Nanobody substitutions against the chromosome partitioning protein ParA

The target was the chromosome partitioning protein ParA from Hyphomicrobiales: MIGFPKFGGGGNGSAPRTRVLALANQKGGVGKTTTAINLGTALAAVGERVLIIDLDPQGNASTGVGAEDRTVSTFEVMSGTGTLKDARFQTTVPGLTISPATIDLMAFERETGMASGRHYRLRDAIAAMTAAEDPEERTTYVLIDCRRA

The starting nanobody, numbered sequentially rather than by an antibody scheme, was: QVQLVESGGGSVQAGGSLRLSCAASGNTSNIDVLGWFRQAPGKEREGVAALKVEKGRIYYADSVKGRFTVSLDNAKNTVYLQMNSLKPEDTALYYCAAIAGRYDDGGYYDPELLYWGQGTQVTVSA

Backbone model:
Amino acid sequence: MIGFPKFGGGGNGSAPRTRVLALANQKGGVGKTTTAINLGTALAAVGERVLIIDLDPQGNASTGVGAEDRTVSTFEVMSGTGTLKDARFQTTVPGLTISPATIDLMAFERETGMASGRHYRLRDAIAAMTAAEDPEERTTYVLIDCRRA
Amino acid sequence: QVQLVESGGGSVQAGGSLRLSCAASGNTSNIDVLGWFRQAPGKEREGVAALKVEKGRIYYADSVKGRFTVSLDNAKNTVYLQMNSLKPEDTALYYCAAIAGRYDDGGYYDPELLYWGQGTQVTVSA
């Protein structure tokens, strides 16, 4: 199988599903954060409903899209004290939302051996969010902006 | 696995045209989105154009609307960026990007879903 999918073929059969992409560090490092914002913007512009989950304690993606109210943030989601629905901030780009980062995410960098449940919590938070959404408005892309390892 | 190789970059005077190619290989049948990005020296990488393949939706950045056109050639497994009326501010390293994807929840972050080419340089002189 070597061809592209049929252009304009209309896609059908299943209810919309959510693609979850982790934006791992690429060579150069700094491009990772720019890629999340720019990729998310391009996806929204072609009609996708996009959530960026900012996991970088420095919060560069959150700052880049103007997420100034971080009362409920990715930290609360990872702690189990908040939901992605509550953390979700609408950017100025239609179709592009963000769960913003705060410096409090650094607390998770120090919880190494006991942290196995933490990444399951993010997976479960995404699944809970999408299960609660109406199918016609369901998030179609989740971009996880990971801190460099 | 998807591999992307850009070609067609070069130097041109303002007002000129170039056609970039991105040859795709590997598991291309499940590509959802194809795109072109660019990065000028000292600037952030920015989206130029994107294509939601099966839905047929196309996005162009405002700075290139009316001058750039994306097209596909399935027989050659290649996506093109036709760049007309080039300006010095179009000078950048141009990257092809693809999102291939399974709808599943088994590996919610998988770096093999987003693919980039190595880039091709476009230089537009005044």

All structures and binding outcomes described here came from computation, not from measurement.

The first variant combined K52→N and G56→M in the nanobody's CDR2, and computed binding fell far below that of the starting design. K52 had rested against target V46 and formed a salt bridge with target E48, despite the like charge of target R19 nearby. Asparagine hydrogen-bonded to E48 and the V46 backbone but could not pair charges, while M56 found no lasting partner. The pose also moved, bringing binder A24, T28 and I31 against target F7 instead of F4. Losing the salt bridge may have mattered, but neither substitution was tested alone.

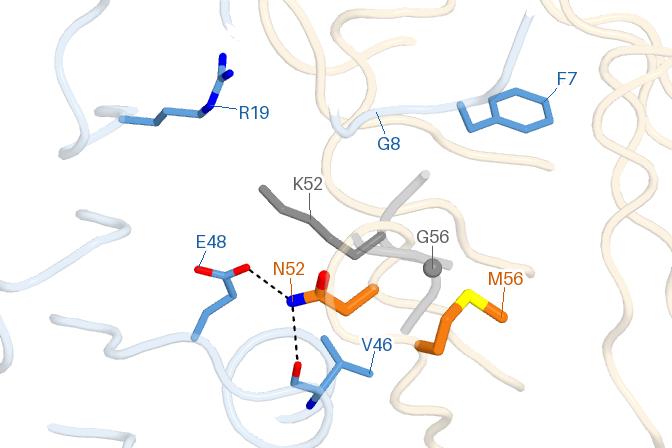
K52→N and G56→M near target F7, G8, R19, V46 and E48, with old side chains in gray, new ones in orange and target residues in blue. These views use one predicted model apiece and draw its polar contacts as dashes; the description keeps to bonds found in a majority of the models.

K52→H, also made from the starting design, weakened the modelled interaction. Histidine still touched target V46 and E48, but a hydrogen bond replaced the salt bridge, and the shifted pose lost packing on target F4. Since histidine is mostly neutral, both variants at this position suggested that E48 was better served by a positive charge than by a hydrogen bond alone.

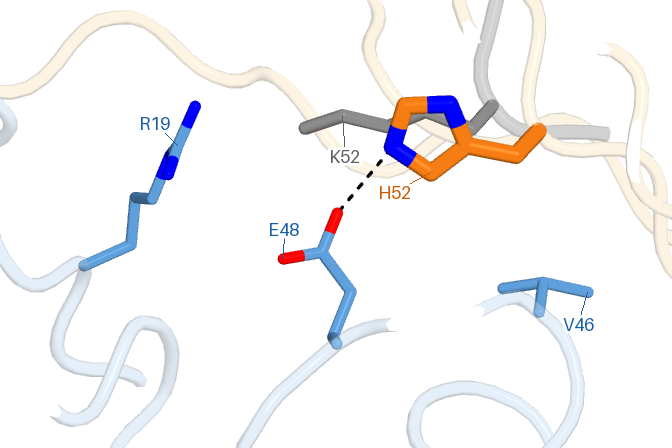
K52→H beside target R19, V46 and E48.

In CDR3, G101→V was disfavored by the calculation. Valine lay against target R19, which glycine had only grazed, but the nanobody settled differently, losing contacts with target F4 and gaining others with target K6 and F7. That rearrangement may have cost more than the local packing supplied.

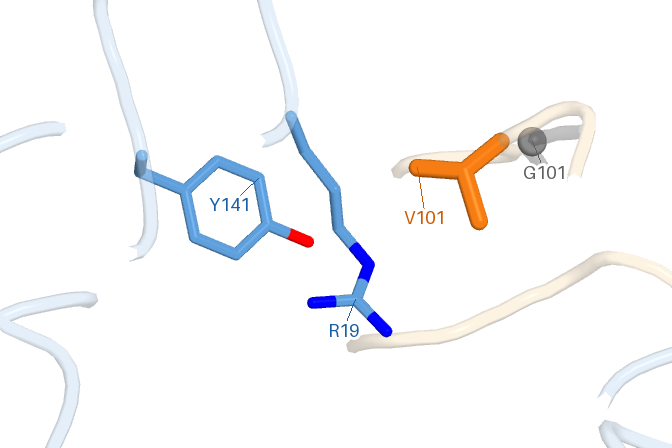
G101→V with target R19 and Y141.

With I99→L in CDR3, the nanobody was expected to be a far weaker binder than the starting design. Isoleucine had sat among target L21, L39, L43 and Y141, a hydrophobic patch where strands met a helix. Leucine no longer reached L39, and binder Y103 lost its hydrogen bond to target R19. These side chains are the same size but branch at different carbons, so the patch appeared to select for shape as well as hydrophobicity.

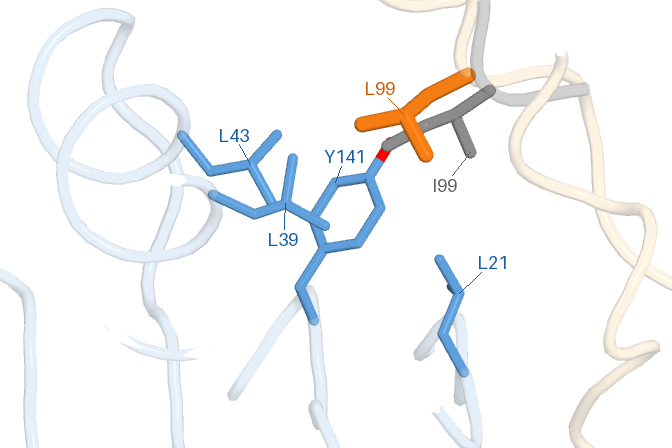
I99→L among target L21, L39, L43 and Y141.

Next came L34→T in CDR1, which raised computed binding and became the running best. Leucine had touched target F4, whereas threonine had no stable contact with ParA. In the new pose, binder A24, T28 and I31 also released F4, while binder E112 gained a salt bridge with target R19 and a backbone hydrogen bond with target V20. The benefit was probably indirect, exchanging a hold on the target's N-terminal segment for one on its strand.

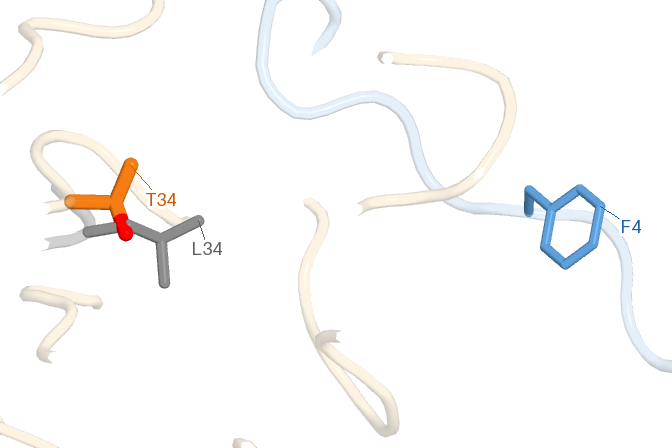
Binder L34→T near target F4.

Adding Y108→P in CDR3 to this running best left the modelled interaction about the same. Tyrosine had leaned on R123 in a target helix, while proline only brushed target R17 in an altered pose. The aromatic contact seemed dispensable here, and the substitution was not retained.

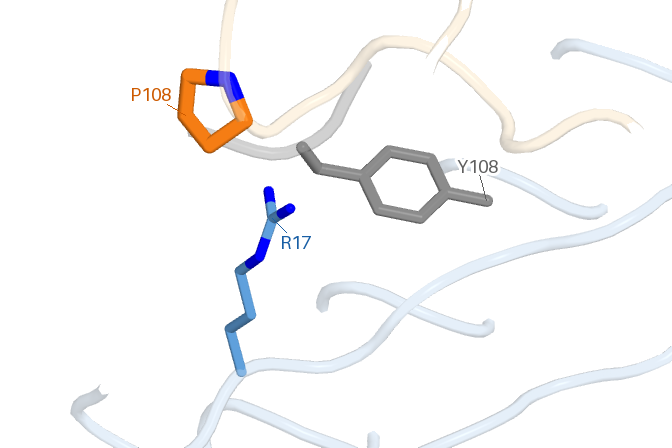
Y108→P near target R17, with the old binder overlaid on the new pose.

The calculation was similarly indifferent to L113→K in CDR3. Leucine had made only glancing contact with target L21, and lysine hydrogen-bonded to the backbone of target V20. The accompanying shift took binder E112 off L21, perhaps cancelling any gain. Leucine stayed.

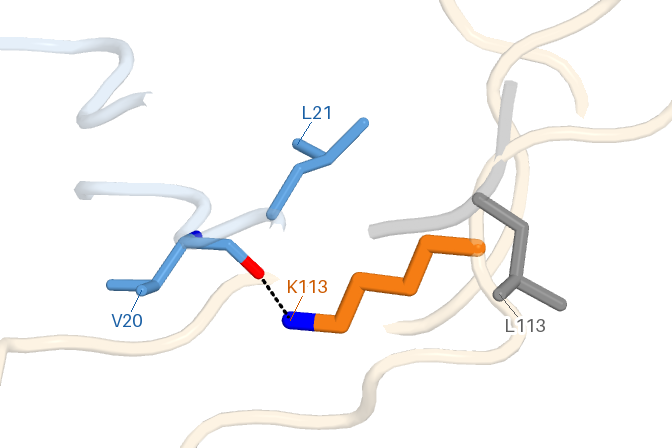
L113→K beside target V20 and L21.

Computed binding went down with D32→Q in CDR1. Aspartate had formed a salt bridge with target R19 and a hydrogen bond with target Y141. Glutamine still touched and hydrogen-bonded to R19, but lost the charge pairing and the Y141 bond, and binder E112 came away from target V20 as the pose moved. The negative charge at position 32 therefore seemed worth having, even close to the like charge of target E48.

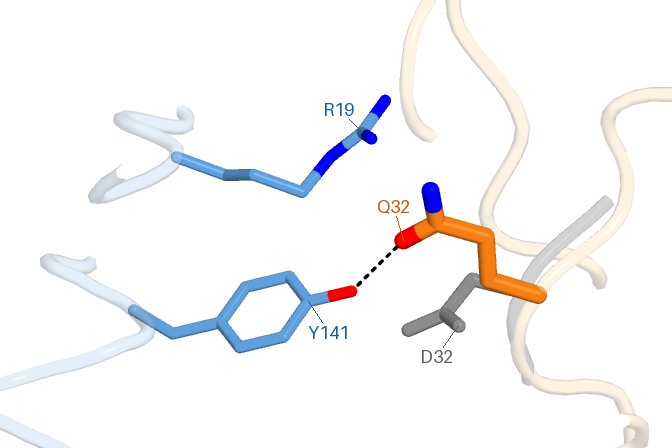
D32→Q with target R19 and Y141, the old binder superimposed on the new pose.

A variant pairing Y59→M in CDR2 with Y103→L in CDR3 was expected to bind about as well as the running best. Although the pose changed, methionine covered target A42 and A45 as tyrosine had, suggesting that these small helix residues could accept either partner. Position 103 went from no persistent contact to a faint one with target R17. Neither substitution was carried forward.

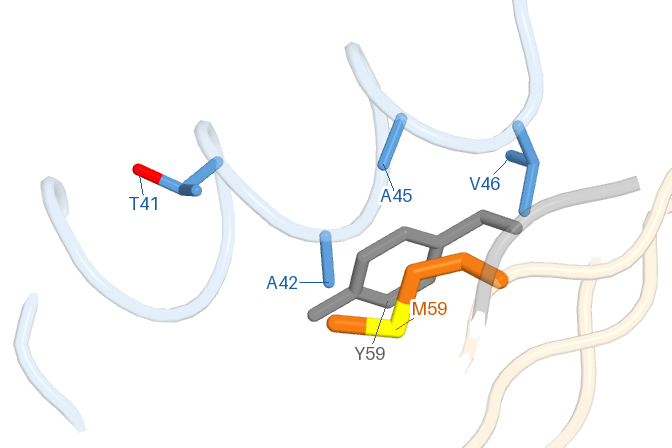
Y59→M against target T41, A42, A45 and V46.

I99→E made the modelled interaction much weaker. No reliable pose emerged, so the contacts of glutamate could not be assigned. Isoleucine had occupied the patch formed by target L21, L39, L43 and Y141, and burying a carboxylate there would probably strip it of water without supplying an opposite charge.

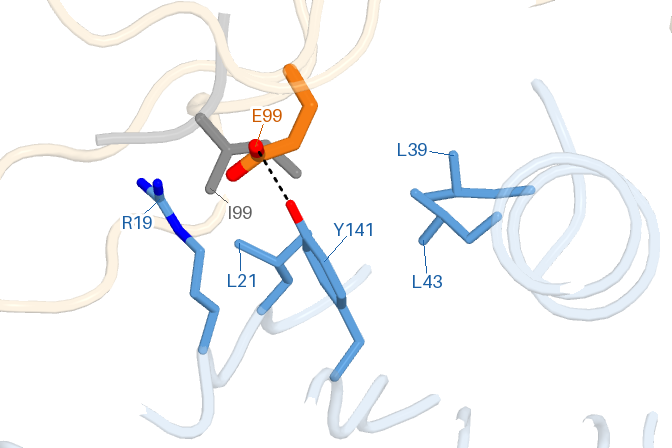
I99→E with target R19, L21, L39, L43 and Y141.

G107→R and E112→A, made together in CDR3, were favored by the calculation and joined L34→T in the running best. Alanine gave up the glutamate's packing and its salt bridge to target R19, yet kept the backbone hydrogen bond with target V20. R107 only skimmed target R17. As the pose adjusted, binder Y103 settled against R17, the backbone of binder D104 hydrogen-bonded to it, and binder Y108 met target A127. A better seating of the whole loop may explain the gain, which could not be credited to either substitution alone.

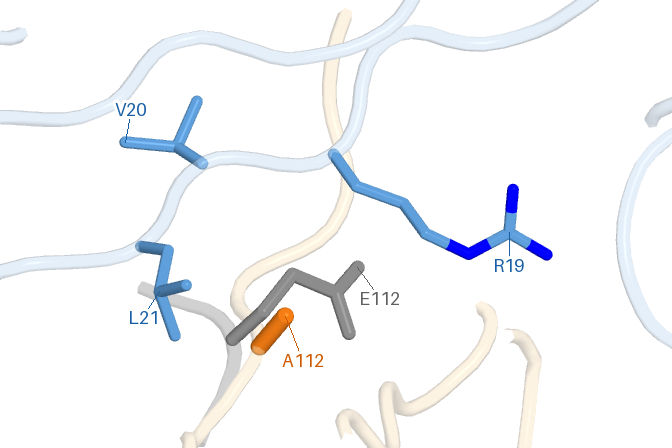
E112→A alongside target R19, V20 and L21.

On that background, R107→Y with P111→V in CDR3 produced no clear change in computed binding. Tyrosine touched and hydrogen-bonded to target R123, but binder Y103 left target R17 in the shifted pose, possibly an even trade. Valine, like proline, scarcely met target V20. The running best was unchanged.

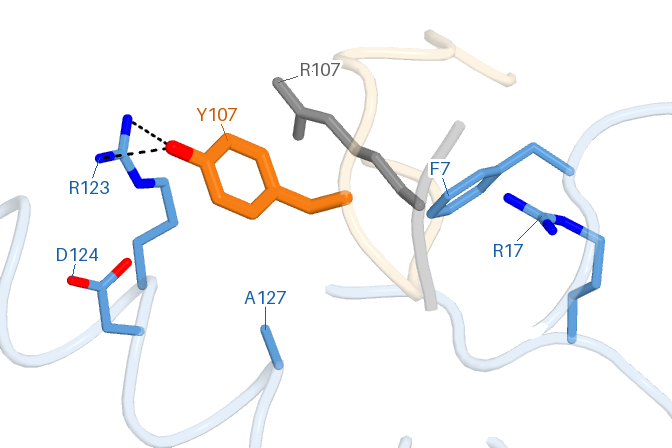
R107→Y with target F7, R17, R123, D124 and A127.

P111→V was then paired with D104→W, and the variant was neither favored nor disfavored by the calculation. Position 104 lost its backbone hydrogen bond to target R17, and the large tryptophan only grazed target P5. V111 again made little contact with target V20, while the changed pose separated binder Y108 from target A131. The contacts did not explain why these losses were tolerated, and the pair was not kept.

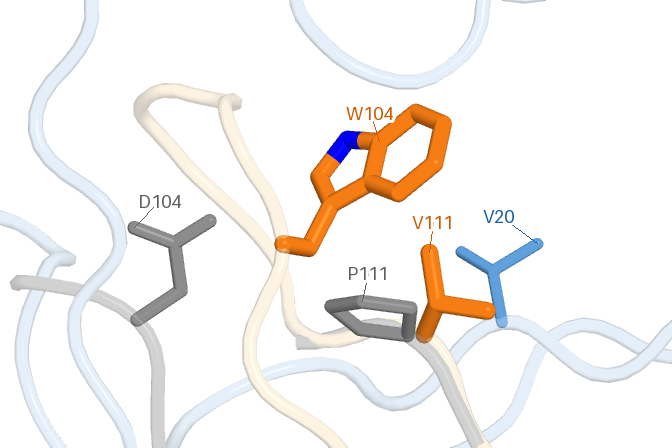
D104→W and P111→V with target V20, the old binder overlaid on the new pose.

G101→V was tried again, now alongside L34→T, G107→R and E112→A, and the modelled interaction got stronger, giving a new running best. Glycine had lacked a steady partner, and valine once more lay against target R19. This time the pose held, although some packing was lost between binder D32 and R19, binder K52 and target E48, and binder Y103 and target R17. The intervening substitutions had plausibly placed the loop where valine could fit without moving the nanobody, so a substitution disfavored in the starting design could now help.

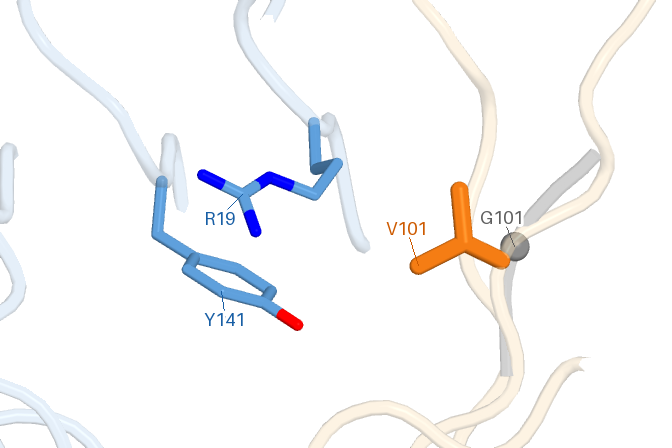
G101→V next to target R19 and Y141.

Computed binding stayed about level with V53→I in CDR2. The longer isoleucine reached target P5, where valine had made no stable contact. Extra packing on the N-terminal segment apparently added little, and valine was retained.

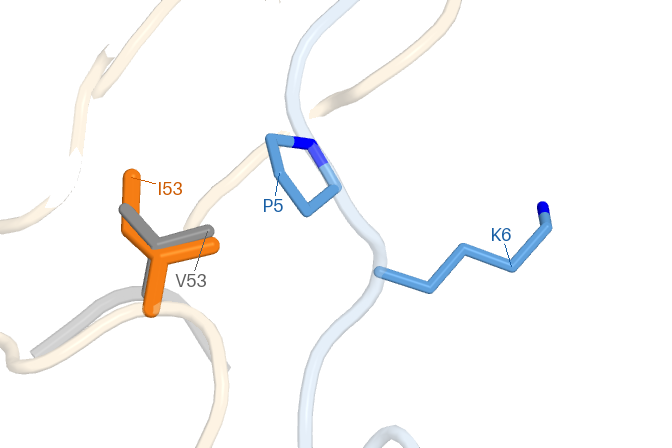
V53→I near target P5 and K6.

With R57→K in CDR2, the nanobody was expected to be a comparable binder, and the running best stood. Arginine had lain across target V46 and G47, while lysine touched only V46. Either long, positive side chain seemed adequate, with little depending on G47.

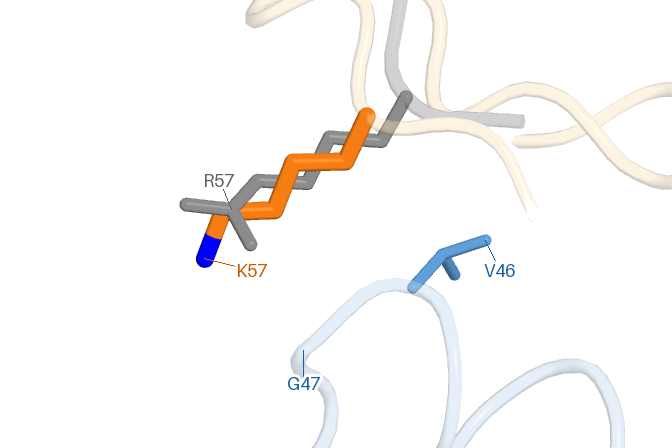
R57→K beside target V46 and G47.

The overall best design carried L34→T, G101→V, G107→R and E112→A. It had a confidently predicted interface and was expected to be a far stronger binder than the starting design. Its sequence was: QVQLVESGGGSVQAGGSLRLSCAASGNTSNIDVTGWFRQAPGKEREGVAALKVEKGRIYYADSVKGRFTVSLDNAKNTVYLQMNSLKPEDTALYYCAAIAVRYDDGRYYDPALLYWGQGTQVTVSA

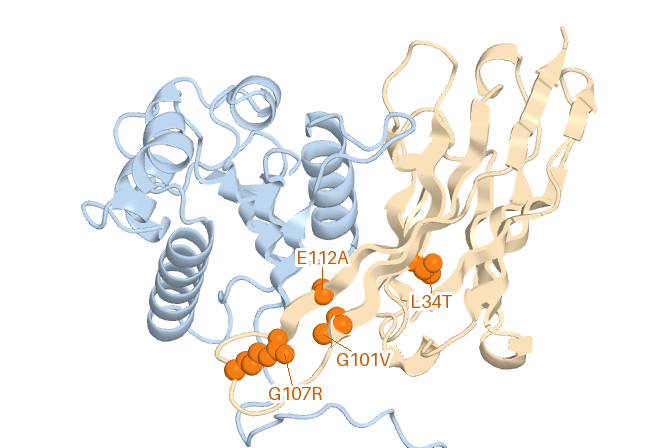
The whole final complex, with ParA in pale blue, the nanobody in pale orange and side chains that differ from the start as orange spheres.

Taken together, the predictions favored a binder with isoleucine at position 99, fitted to the hydrophobic patch of target L21, L39, L43 and Y141, and with binder V33, F37 and L114 covering parts of the same surface. Beside that patch they favored complementary charges: aspartate at 32 for target R19 and Y141, and lysine at 52 for target E48. Binder positions 57 and 59 were more tolerant, accepting lysine and methionine, respectively, against the target helix.

The predictions also favored a CDR3 laid along the target strand. In the best design, binder D110 and A112 made backbone hydrogen bonds to the target's T18 to V20 stretch, D110 paired with target R17, and binder Y109 reached from that stretch to target R123 and I126. This arrangement went with threonine at binder position 34, arginine at 107 together with alanine at 112, and valine at 101 once those were present. The changes to avoid were a charge or altered branching at 99 and neutral replacements at 32 or 52. An added side-chain contact was not by itself a sign of stronger computed binding, and had to be weighed against what the rest of the interface gave up.